# Fitting an antibody Fv to a Paenibacillus FeS cluster biogenesis protein

The surface covered by this antibody Fv consists of a short helix with exposed hydrophobic side chains, the acidic loop that follows it, a glycine-containing loop with accessible backbone, and neighboring strand and loop segments. It belongs to an FeS cluster biogenesis domain-containing protein from Paenibacillus. All structures here are computed, so every effect on binding is a prediction rather than a measurement.

Target sequence: MYIHLTDAAAERLSSYDLAEGERFRLVYDAEGCGCAVSGVAALWLTNAPESDEREAQTNVGNVSIAYLQRHEVFFEDRLRLDYNPERRAFRLSSNGQIYGNGIDVIDRRAALRTPADAPR

Starting Fv: VH: EVQLVQSGAEVKKPGSSVKVSCKASGGSFSDNLYSWVRQAPGQGLEWMGVILPSIGFTNYAQKFQGRVTITADESTSTAYMELSSLRSEDTAVYYCARFQKIRSSFKYIFYWGQGTLVTVSS VL: NFMLTQPHSVSESPGKTVTISCTRSSGSISDYYVQWYQQRPGSAPTTVIYDNSKRPSGVPDRFSGSIDSSSNSASLTISGLKTEDEADYYCQSFVSPPVNWVFGGGTKLTVL

Structure prediction before any mutation:
């Protein structure tokens, strides 16, 4: 999977202060928009690895986007990710179709586990 | 290469259910989308829903929500469509259609089963 | 959701050219791929055009597809008509690609 990031999209994703093990993940989300019970493209910010996770190739060396092998059937191999700063939303498309126009980064990070409490 | 073989014709009474099978051969079963489409006599094509077996993803057309259930059996490479509370207007040919994404090639070319006639009559 | 509207029937003579339209009721025709299917009597549909304008292997180059943003429509054009082209033709697109399909109402092509 290859994702071409516009300058605006690369700048926006680079603005996140990612901790070690954090990444963006392109998913086909079954929850979808609110208008129909259907899957939609989404961007997750995650710290939980998946066994079938792969890294997409991009035009930008300092931005990494992962995807799931099990979701690959939902997407074309060559995608474009753009960002509209006025709307504060991403657009995911290919040459011939739109996958989403109002994509937000959805924070799916689990809280770090605290050390087990010692008996008091 | 890709073949979809559906179960045989069925005659059903109103109020009953029907379960149509679609056995796939060629390529991976679980990583492909299987859609169900019906066609009433003399009518057009109507999409019913889809399954992706590897993750259990299903999506149903609103018209069939609550009456249709699409399932898959990975061990037999078979997708199923069950339609409940049958009415005479459910008389149709039921098709399964497979979409397989080929690496470095993205083509919305669907491969169709031969169709299964379901007749609902008293 | 949206509808795809096709003419109910078209007819033309062998050797001539026919165009079947497919008009999208809402949203842009150019934002989602359009497929075209041929269905002969008693047979399952087969793809004759995919991704707006591409032909599967084995489909003659006299079949062509196009989209037109100004009329918000897709077109299937068949040149050099043959009697074997007599069939029903359906356009199809997506609400959420590659799921949630919408079919046009279908067009019966008669070759006289």
């Amino acid at each position: 999977m290859y994702i071409h990031l516009t300058d605006a999209a690369a700048e926006r994703l680079s603005s996140y202060d990612l901790a070690e093990g954090e990444r963006f993940r392109l998913v086909y989300d079954a929850e979808g928009c609110g208008c129909a019970v259907s899957g939609v493209a989404a961007l997750w910010l995650t710290n939980a690895p998946e066994s079938d996770e792969r890294e997409a190739q991009t035009n930008v060396g300092n931005v990494s986007i992962a995807y799931l092998q099990r979701h690959e059937v939902f997407f074309e191999d060559r995608l474009r990710l753009d960002y509209n700063p006025e709307r504060r939303a991403f657009r995911l498309s290919s040459n011939g179709q739109i996958y989403g126009n109002g994509i937000d980064v959805i924070d799916r990070r689990a809280a770090l586990r605290t050390p087990a409490d010692a008996p008091r | 290469e890709v073949q979809l073989v559906q179960s045989g014709a069925e005659v059903k009474k109103p109020g009953s259910s029907v379960k149509v099978s679609c056995k796939a051969s060629g390529g991976s079963f679980s990583d492909n989308l299987y859609s169900w489409v019906r066609q009433a006599p003399g009518q057009g094509l109507e999409w019913m829903g889809v399954i992706l077996p590897s993750i259990g993803f299903t999506n149903y057309a609103q018209k069939f929500q609550g009456r249709v259930t699409i399932t898959a059996d990975e061990s037999t490479s078979t997708a199923y469509m069950e339609l409940s509370s049958l009415r005479s207007e459910d008389t149709a040919v039921y098709y399964c259609a497979r979409f397989q994404k080929i690496r470095s090639s993205f083509k919305y070319i669907f491969y169709w089963g031969q169709g299964t006639l379901v007749t609902v009559s008293s | 959701n949206f509808m795809l509207t096709q003419p109910h029937s078209v007819s033309e003579s062998p050797g001539k050219t026919v165009t079947i339209s497919c008009t999208r009721s809402s949203g842009s025709i150019s934002d989602y791929y359009v497929q075209w299917y041929q269905q002969r009597p008693g047979s399952a549909p087969t793809t004759v055009i995919y991704d707006n304008s591409k032909r599967p292997s084995g489909v003659p180059d006299r079949f062509s597809g196009s989209i037109d943003s100004s009329s918000n429509s897709a077109s299937l054009t068949i040149s050099g008509l043959k009697t074997e082209d007599e069939a029903d033709y359906y356009c199809q697109s997506f609400v959420s690609p590659p799921v949630n399909w919408v079919f046009g109402g279908g067009t019966k092509l008669t070759v006289l």

Numbering is sequential along each chain and follows no antibody scheme. Binder residues are marked heavy or light, and all others belong to the target.

At the start, heavy L33, L52 and F57 gather around target V73 and F74 on the helix, while heavy K101 forms a salt bridge with target D77. Light D31 and Y33 meet the target's G96–I98 loop. Each step mutates the template, the best design so far, and is compared with it.

## 1. Heavy L33K and light F94Y

The calculation strongly disfavors heavy L33K with light F94Y. In the template, heavy L33 rests against target V73 and F74, while light F94 only grazes target Q97. The variant cannot be placed reliably, so its contacts are unknown. Burying a lysine charge against the hydrophobic helix is a plausible cost, although the tyrosine may contribute.

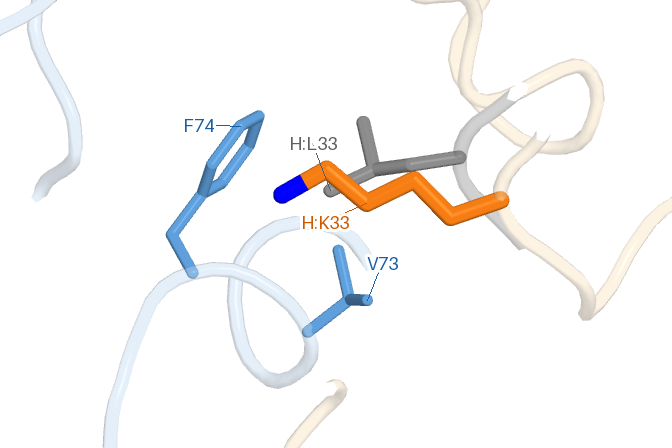
Heavy L33K near target V73 and F74, with the variant laid onto the earlier pose, the old side chain in gray, the new in orange and target residues in blue. Only one of the repeated predictions is pictured each time, with dashes for its possible hydrogen bonds; the description keeps to bonds found in a majority of the models.

## 2. Light P97A and light V99I

With light P97A and V99I, the Fv is more likely to bind, by the model. Light 97 exchanges contact with target Q97 for V40, and the longer light I99 packs against target F74, which valine scarcely reached. Light Y32 and Y33 gain backbone hydrogen bonds to target G96, while heavy Y108 loses target Q97. Removing a proline may let the loop settle as isoleucine fills space, but the effects cannot be separated. Both mutations enter the template.

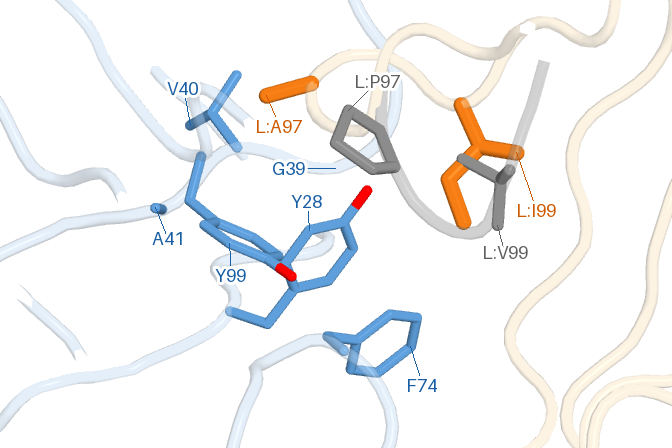
Light P97A and V99I near target V40, F74 and Y99, with the old binder laid onto the new pose.

## 3. Heavy S105T and light Y33R

Heavy S105T with light Y33R is predicted to be harmful. Heavy 105 remains at the fringe of target D77. Light R33 keeps the backbone bond to target G96 and reaches N95, but gives up the tyrosine's hydrogen bonds and packing with target E76 and Q97. That loss seems the likelier cause: despite its complementary charge, arginine forms no salt bridge with the glutamate.

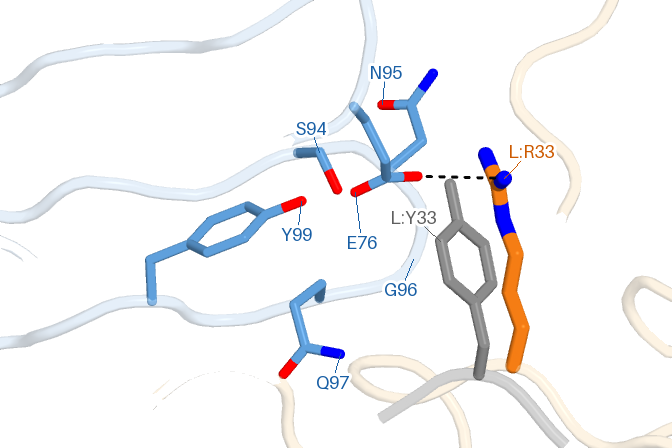
Light Y33R beside target E76, N95, G96 and Q97.

## 4. Heavy Y108I and light Y32T

Combining heavy Y108I with light Y32T makes binding much less likely, by the model. Heavy Y108 hydrogen-bonds to target Y99, whereas isoleucine, lacking a hydroxyl, holds no stable contact. Light T32 only skims target G96 and Q97, without the earlier backbone bond to G96. Either loss could matter, and the template stands.

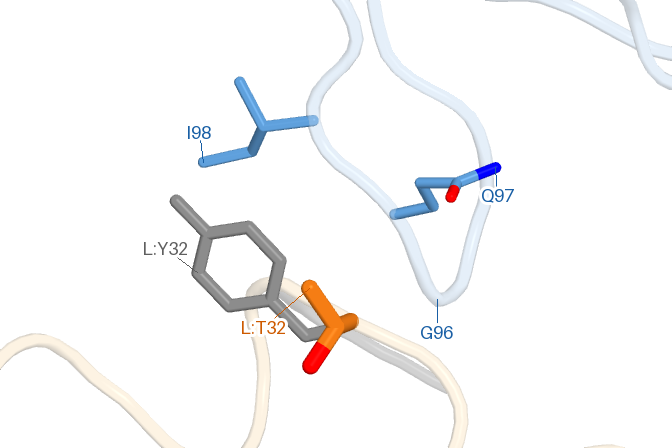
Light Y32T alongside target G96, Q97 and I98.

## 5. Light Y32G and light I99F

Light Y32G and I99F together are strongly disfavored by the calculation. Light G32 loses the backbone bond to target G96, perhaps because glycine loosens its loop. Light F99 makes a backbone hydrogen bond to target Y28 but lacks isoleucine's packing on F74, so the larger side chain does not extend that hydrophobic contact. Backbone bonds from light Y33 and F94 to target Q97 also disappear.

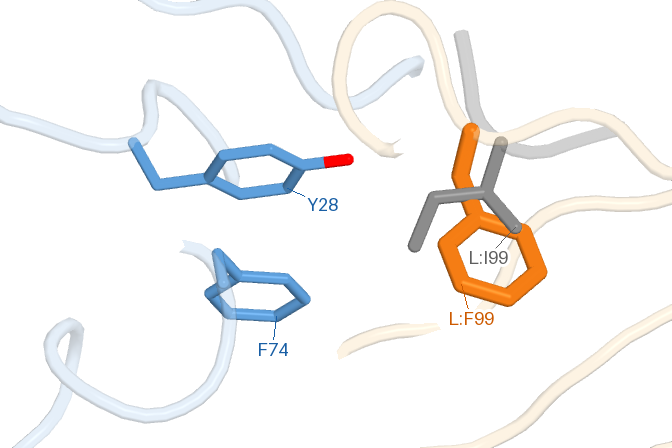
Light I99F with target Y28 and F74.

## 6. Heavy F57V and heavy F99H

Heavy F57V with heavy F99H is predicted to be very harmful. The heavy F57 ring spans target Y28, A30, G39 and F74, a patch that valine is probably too small to cover. Heavy F99 has no persistent target contact in the template, though it could support the binder's own loops. No dependable pose emerges to test either idea.

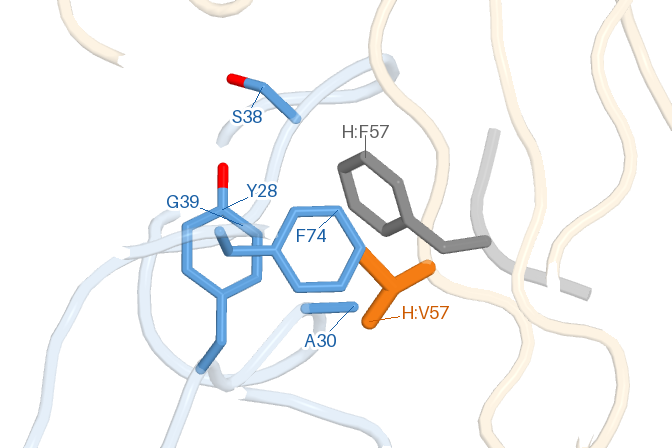
Heavy F57V among target Y28, A30, S38, G39 and F74.

## 7. Light D31N and light Y33L

By the model, light D31N with light Y33L is less likely to bind. Neutral light N31 loses the template's salt bridge to target R91, and its backbone bond moves from target I98 to Q97. Light L33 retains target G96 but loses E76 and Q97. As in step 3, the result suggests that the tyrosine's ring and hydroxyl help link two target loops, although neither step isolates it.

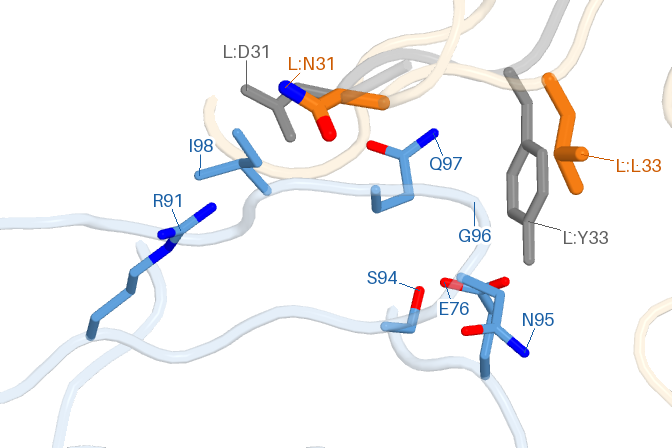
Light Y33L and D31N near target E76, R91, G96, Q97 and I98.

## 8. Heavy L33H and light F94E

The pairing of heavy L33H and light F94E is heavily disfavored by the calculation. Heavy L33 contacts target V73 in the template, and light F94 packs against target Q97 and bonds to it through the backbone. The variant has no trustworthy pose. Both mutations put polar groups in place of hydrophobic ones, so the cost of shedding water may be responsible at either site.

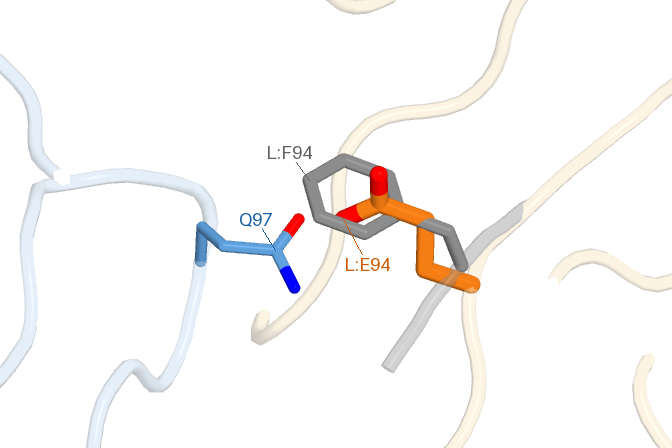
Light F94E beside target Q97, with the variant laid onto the earlier pose.

## 9. Heavy F57V and light Y32H

An Fv carrying heavy F57V and light Y32H is far less likely to bind, by the model. The mutations remove the ring covering target Y28 and F74 and alter the residue whose backbone bonds to target G96. As in step 6, the complex cannot be modeled with confidence. The recurrence casts suspicion on heavy V57, though it has a partner mutation both times.

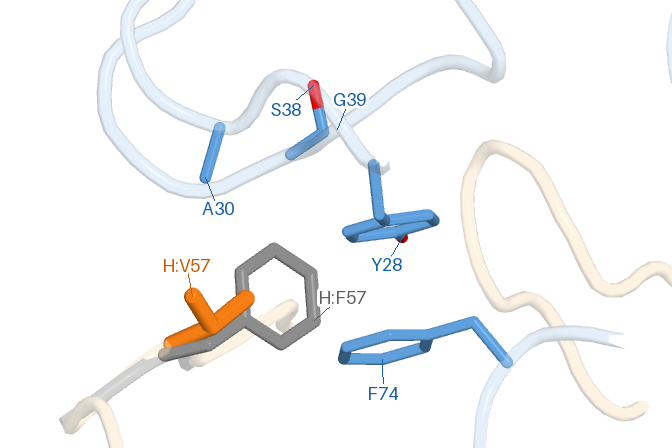
Heavy F57V facing target Y28, A30, S38, G39 and F74.

## 10. Heavy T58E and light D31H

Heavy T58E and light D31H are jointly predicted to be very harmful. Heavy 58 merely brushes target S38 before and after. Light H31 still packs on target I98, but loses the R91 salt bridge and shifts its backbone bond to target Q97, from which light Y33 disengages. A changed fit along this loop may contribute, but the contacts do not clearly explain so large an effect.

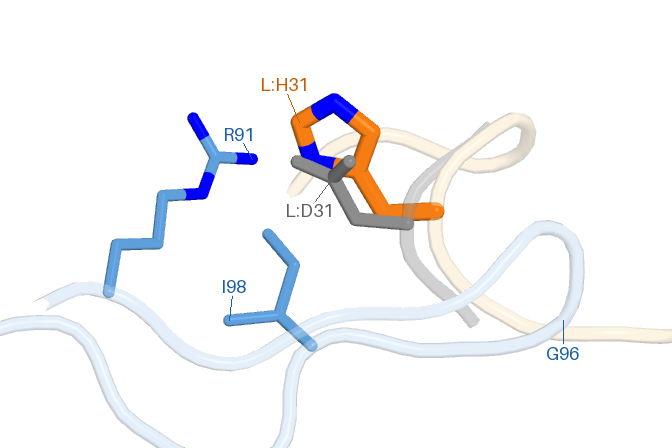
Light D31H with target R91, G96 and I98.

## 11. Heavy I102Y and light V95H

The calculation strongly disfavors heavy I102Y with light V95H. Both sites are peripheral: heavy Y102 gains a glancing contact with target D77, and light H95 loses one with target Q97. Light Y33 and F94 also lose their backbone bonds to target Q97. The direct contacts explain little, so an indirect disturbance of loop shape is possible.

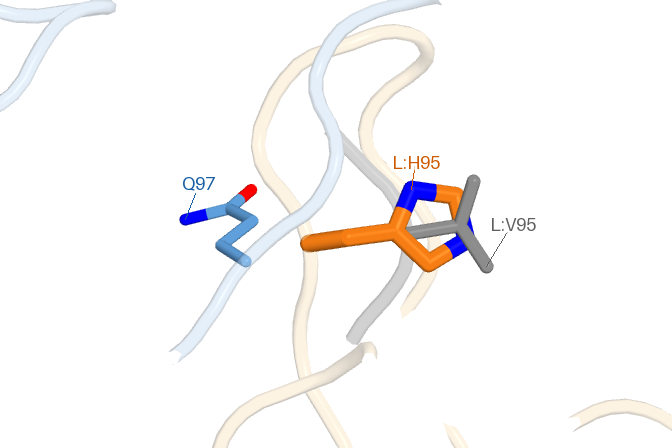
Light V95H next to target Q97.

## 12. Heavy L52F and light S96N

Heavy L52F with light S96N is predicted to be harmless, with no clear gain. Heavy F52 covers target V73 and F74 as leucine does. Light N96 keeps the backbone bond to target Y28 and trades contacts with I98 and Y99 for hydrogen bonds to F74 and Q97. Light D31 loses target R91, and light Y32 its bond to target G96. The exchanges appear to balance, and neither mutation is kept.

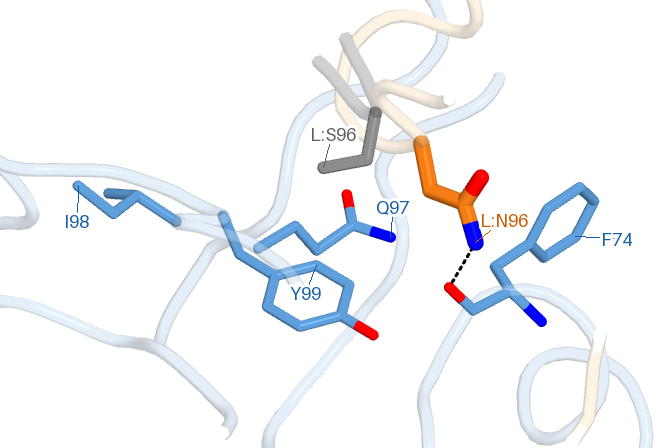
Light S96N among target F74, Q97, I98 and Y99.

## 13. Light Y32H and light A97F

Light Y32H with light A97F leaves the Fv much less likely to bind, by the model. Light F97 reaches beyond target V40 to A41, Y99 and G100. However, light H32 loses the bond to target G96, and other light-chain hydrogen bonds to target Q97 and I98 vanish. The added packing apparently cannot offset a poorer fit along that loop, which either mutation might cause.

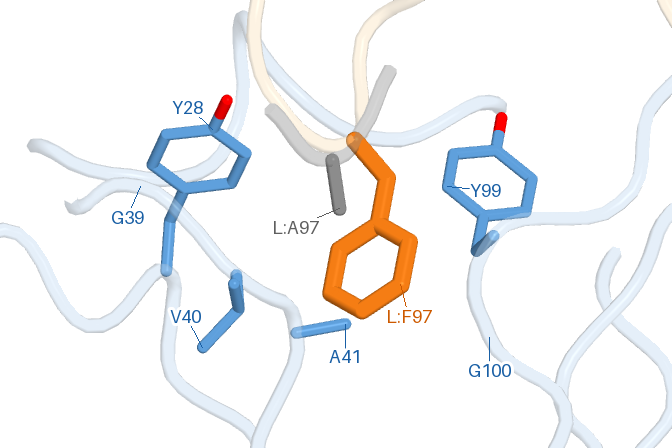
Light A97F near target V40, A41, Y99 and G100.

## 14. Light V95L and light P98Y

The calculation is about neutral toward light V95L with light P98Y. Light L95 loses a faint contact with target Q97. Whereas light P98 skirts target V37–G39, the tyrosine packs on target F74 and Y99 and hydrogen-bonds to the latter. The pose shifts, and light Y32 and Y33 lose their backbone bonds to target G96, perhaps cancelling the gain. The template is unchanged.

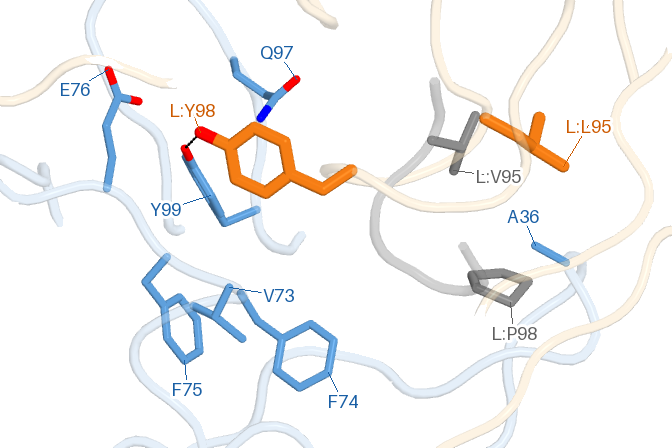
Light P98Y and V95L near target F74, Q97 and Y99, with the old binder laid onto the new pose.

## 15. Light F94L and light S96M

Light F94L with light S96M is predicted to be helpful. Light L94 gives up packing on target Q97 but keeps its backbone bond there. Light M96 retains the backbone bond to target Y28, loses serine's bond to I98, and extends its packing from target Y99 to F74 and Q97. Heavy K101 and Y108 gain contact with target E76, while light D31 loses target R91. Flexible, nonpolar methionine plausibly suits the space between the aromatic rings, though the credit belongs to the pair. Both mutations join the template.

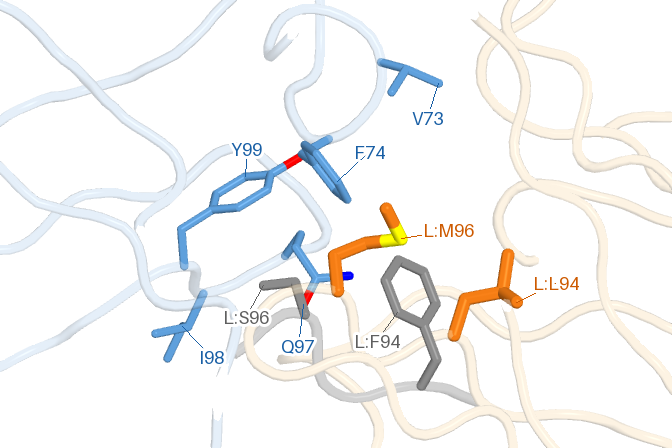
Light S96M and F94L among target V73, F74, Q97, I98 and Y99.

## 16. Heavy F57I and light Y32T

Heavy F57I with light Y32T is disfavored by the calculation. Heavy I57 preserves packing on target Y28, A30 and F74 but falls short of S38 and G39. Light T32 again loses the bond to target G96, and light L94 loses its bond to target Q97. A new hydrogen bond from heavy N59 to target S38 seems insufficient compensation, and neither mutation is kept.

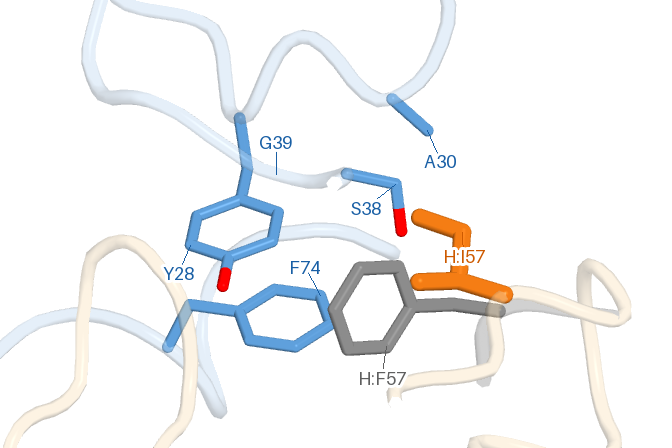
Heavy F57I against target Y28, A30, S38, G39 and F74.

## The resulting design and what the target asks of a binder

The best design is the template from step 15, carrying light F94L, S96M, P97A and V99I with an unchanged heavy chain. It is predicted to bind better than the starting Fv, and its interface is modeled with confidence.

Final Fv: VH: EVQLVQSGAEVKKPGSSVKVSCKASGGSFSDNLYSWVRQAPGQGLEWMGVILPSIGFTNYAQKFQGRVTITADESTSTAYMELSSLRSEDTAVYYCARFQKIRSSFKYIFYWGQGTLVTVSS VL: NFMLTQPHSVSESPGKTVTISCTRSSGSISDYYVQWYQQRPGSAPTTVIYDNSKRPSGVPDRFSGSIDSSSNSASLTISGLKTEDEADYYCQSLVMAPINWVFGGGTKLTVL

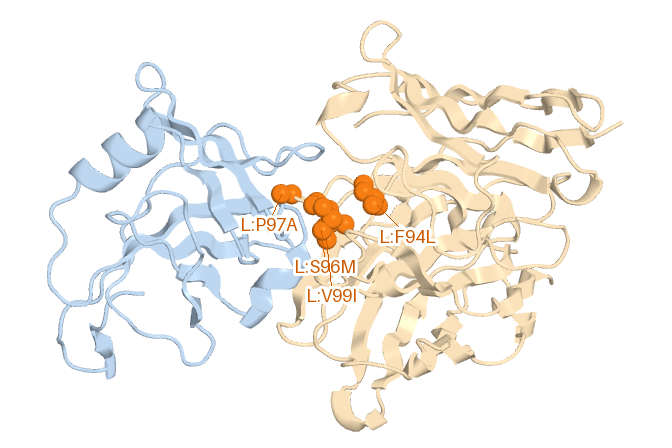
The whole final complex, with the target in pale blue, the binder in pale orange and side chains that differ from the start as orange spheres.

Because mutations come in pairs, preferences at single positions are inferences. The predictions favor hydrophobic cover over target V73 and F74: leucine at heavy 33, leucine or phenylalanine at heavy 52, and phenylalanine at heavy 57, reaching across to target Y28 and G39. They favor completing that cover with methionine at light 96 and isoleucine at light 99, accompanied by light L94 and a small light A97.

Around this patch, the favored designs keep heavy K101 against target D77, and tyrosines at light 33 and heavy 108 to hydrogen-bond with target E76 and Y99, respectively. They also retain light D31 and Y32, whose backbones pair with the target's G96–I98 loop. Every variant replacing either residue fares worse, yet the salt bridge to target R91 and the bonds to G96 can be lost without net cost, suggesting that overall loop fit matters more than any one bond.

The predictions argue against polar residues at heavy 33, smaller branched side chains at heavy 57, and replacing the tyrosines at light 32 and 33. Added bulk is no guarantee of improvement: the favored changes extend nonpolar contact with target F74 while keeping the light chain paired with the neighboring loop's backbone.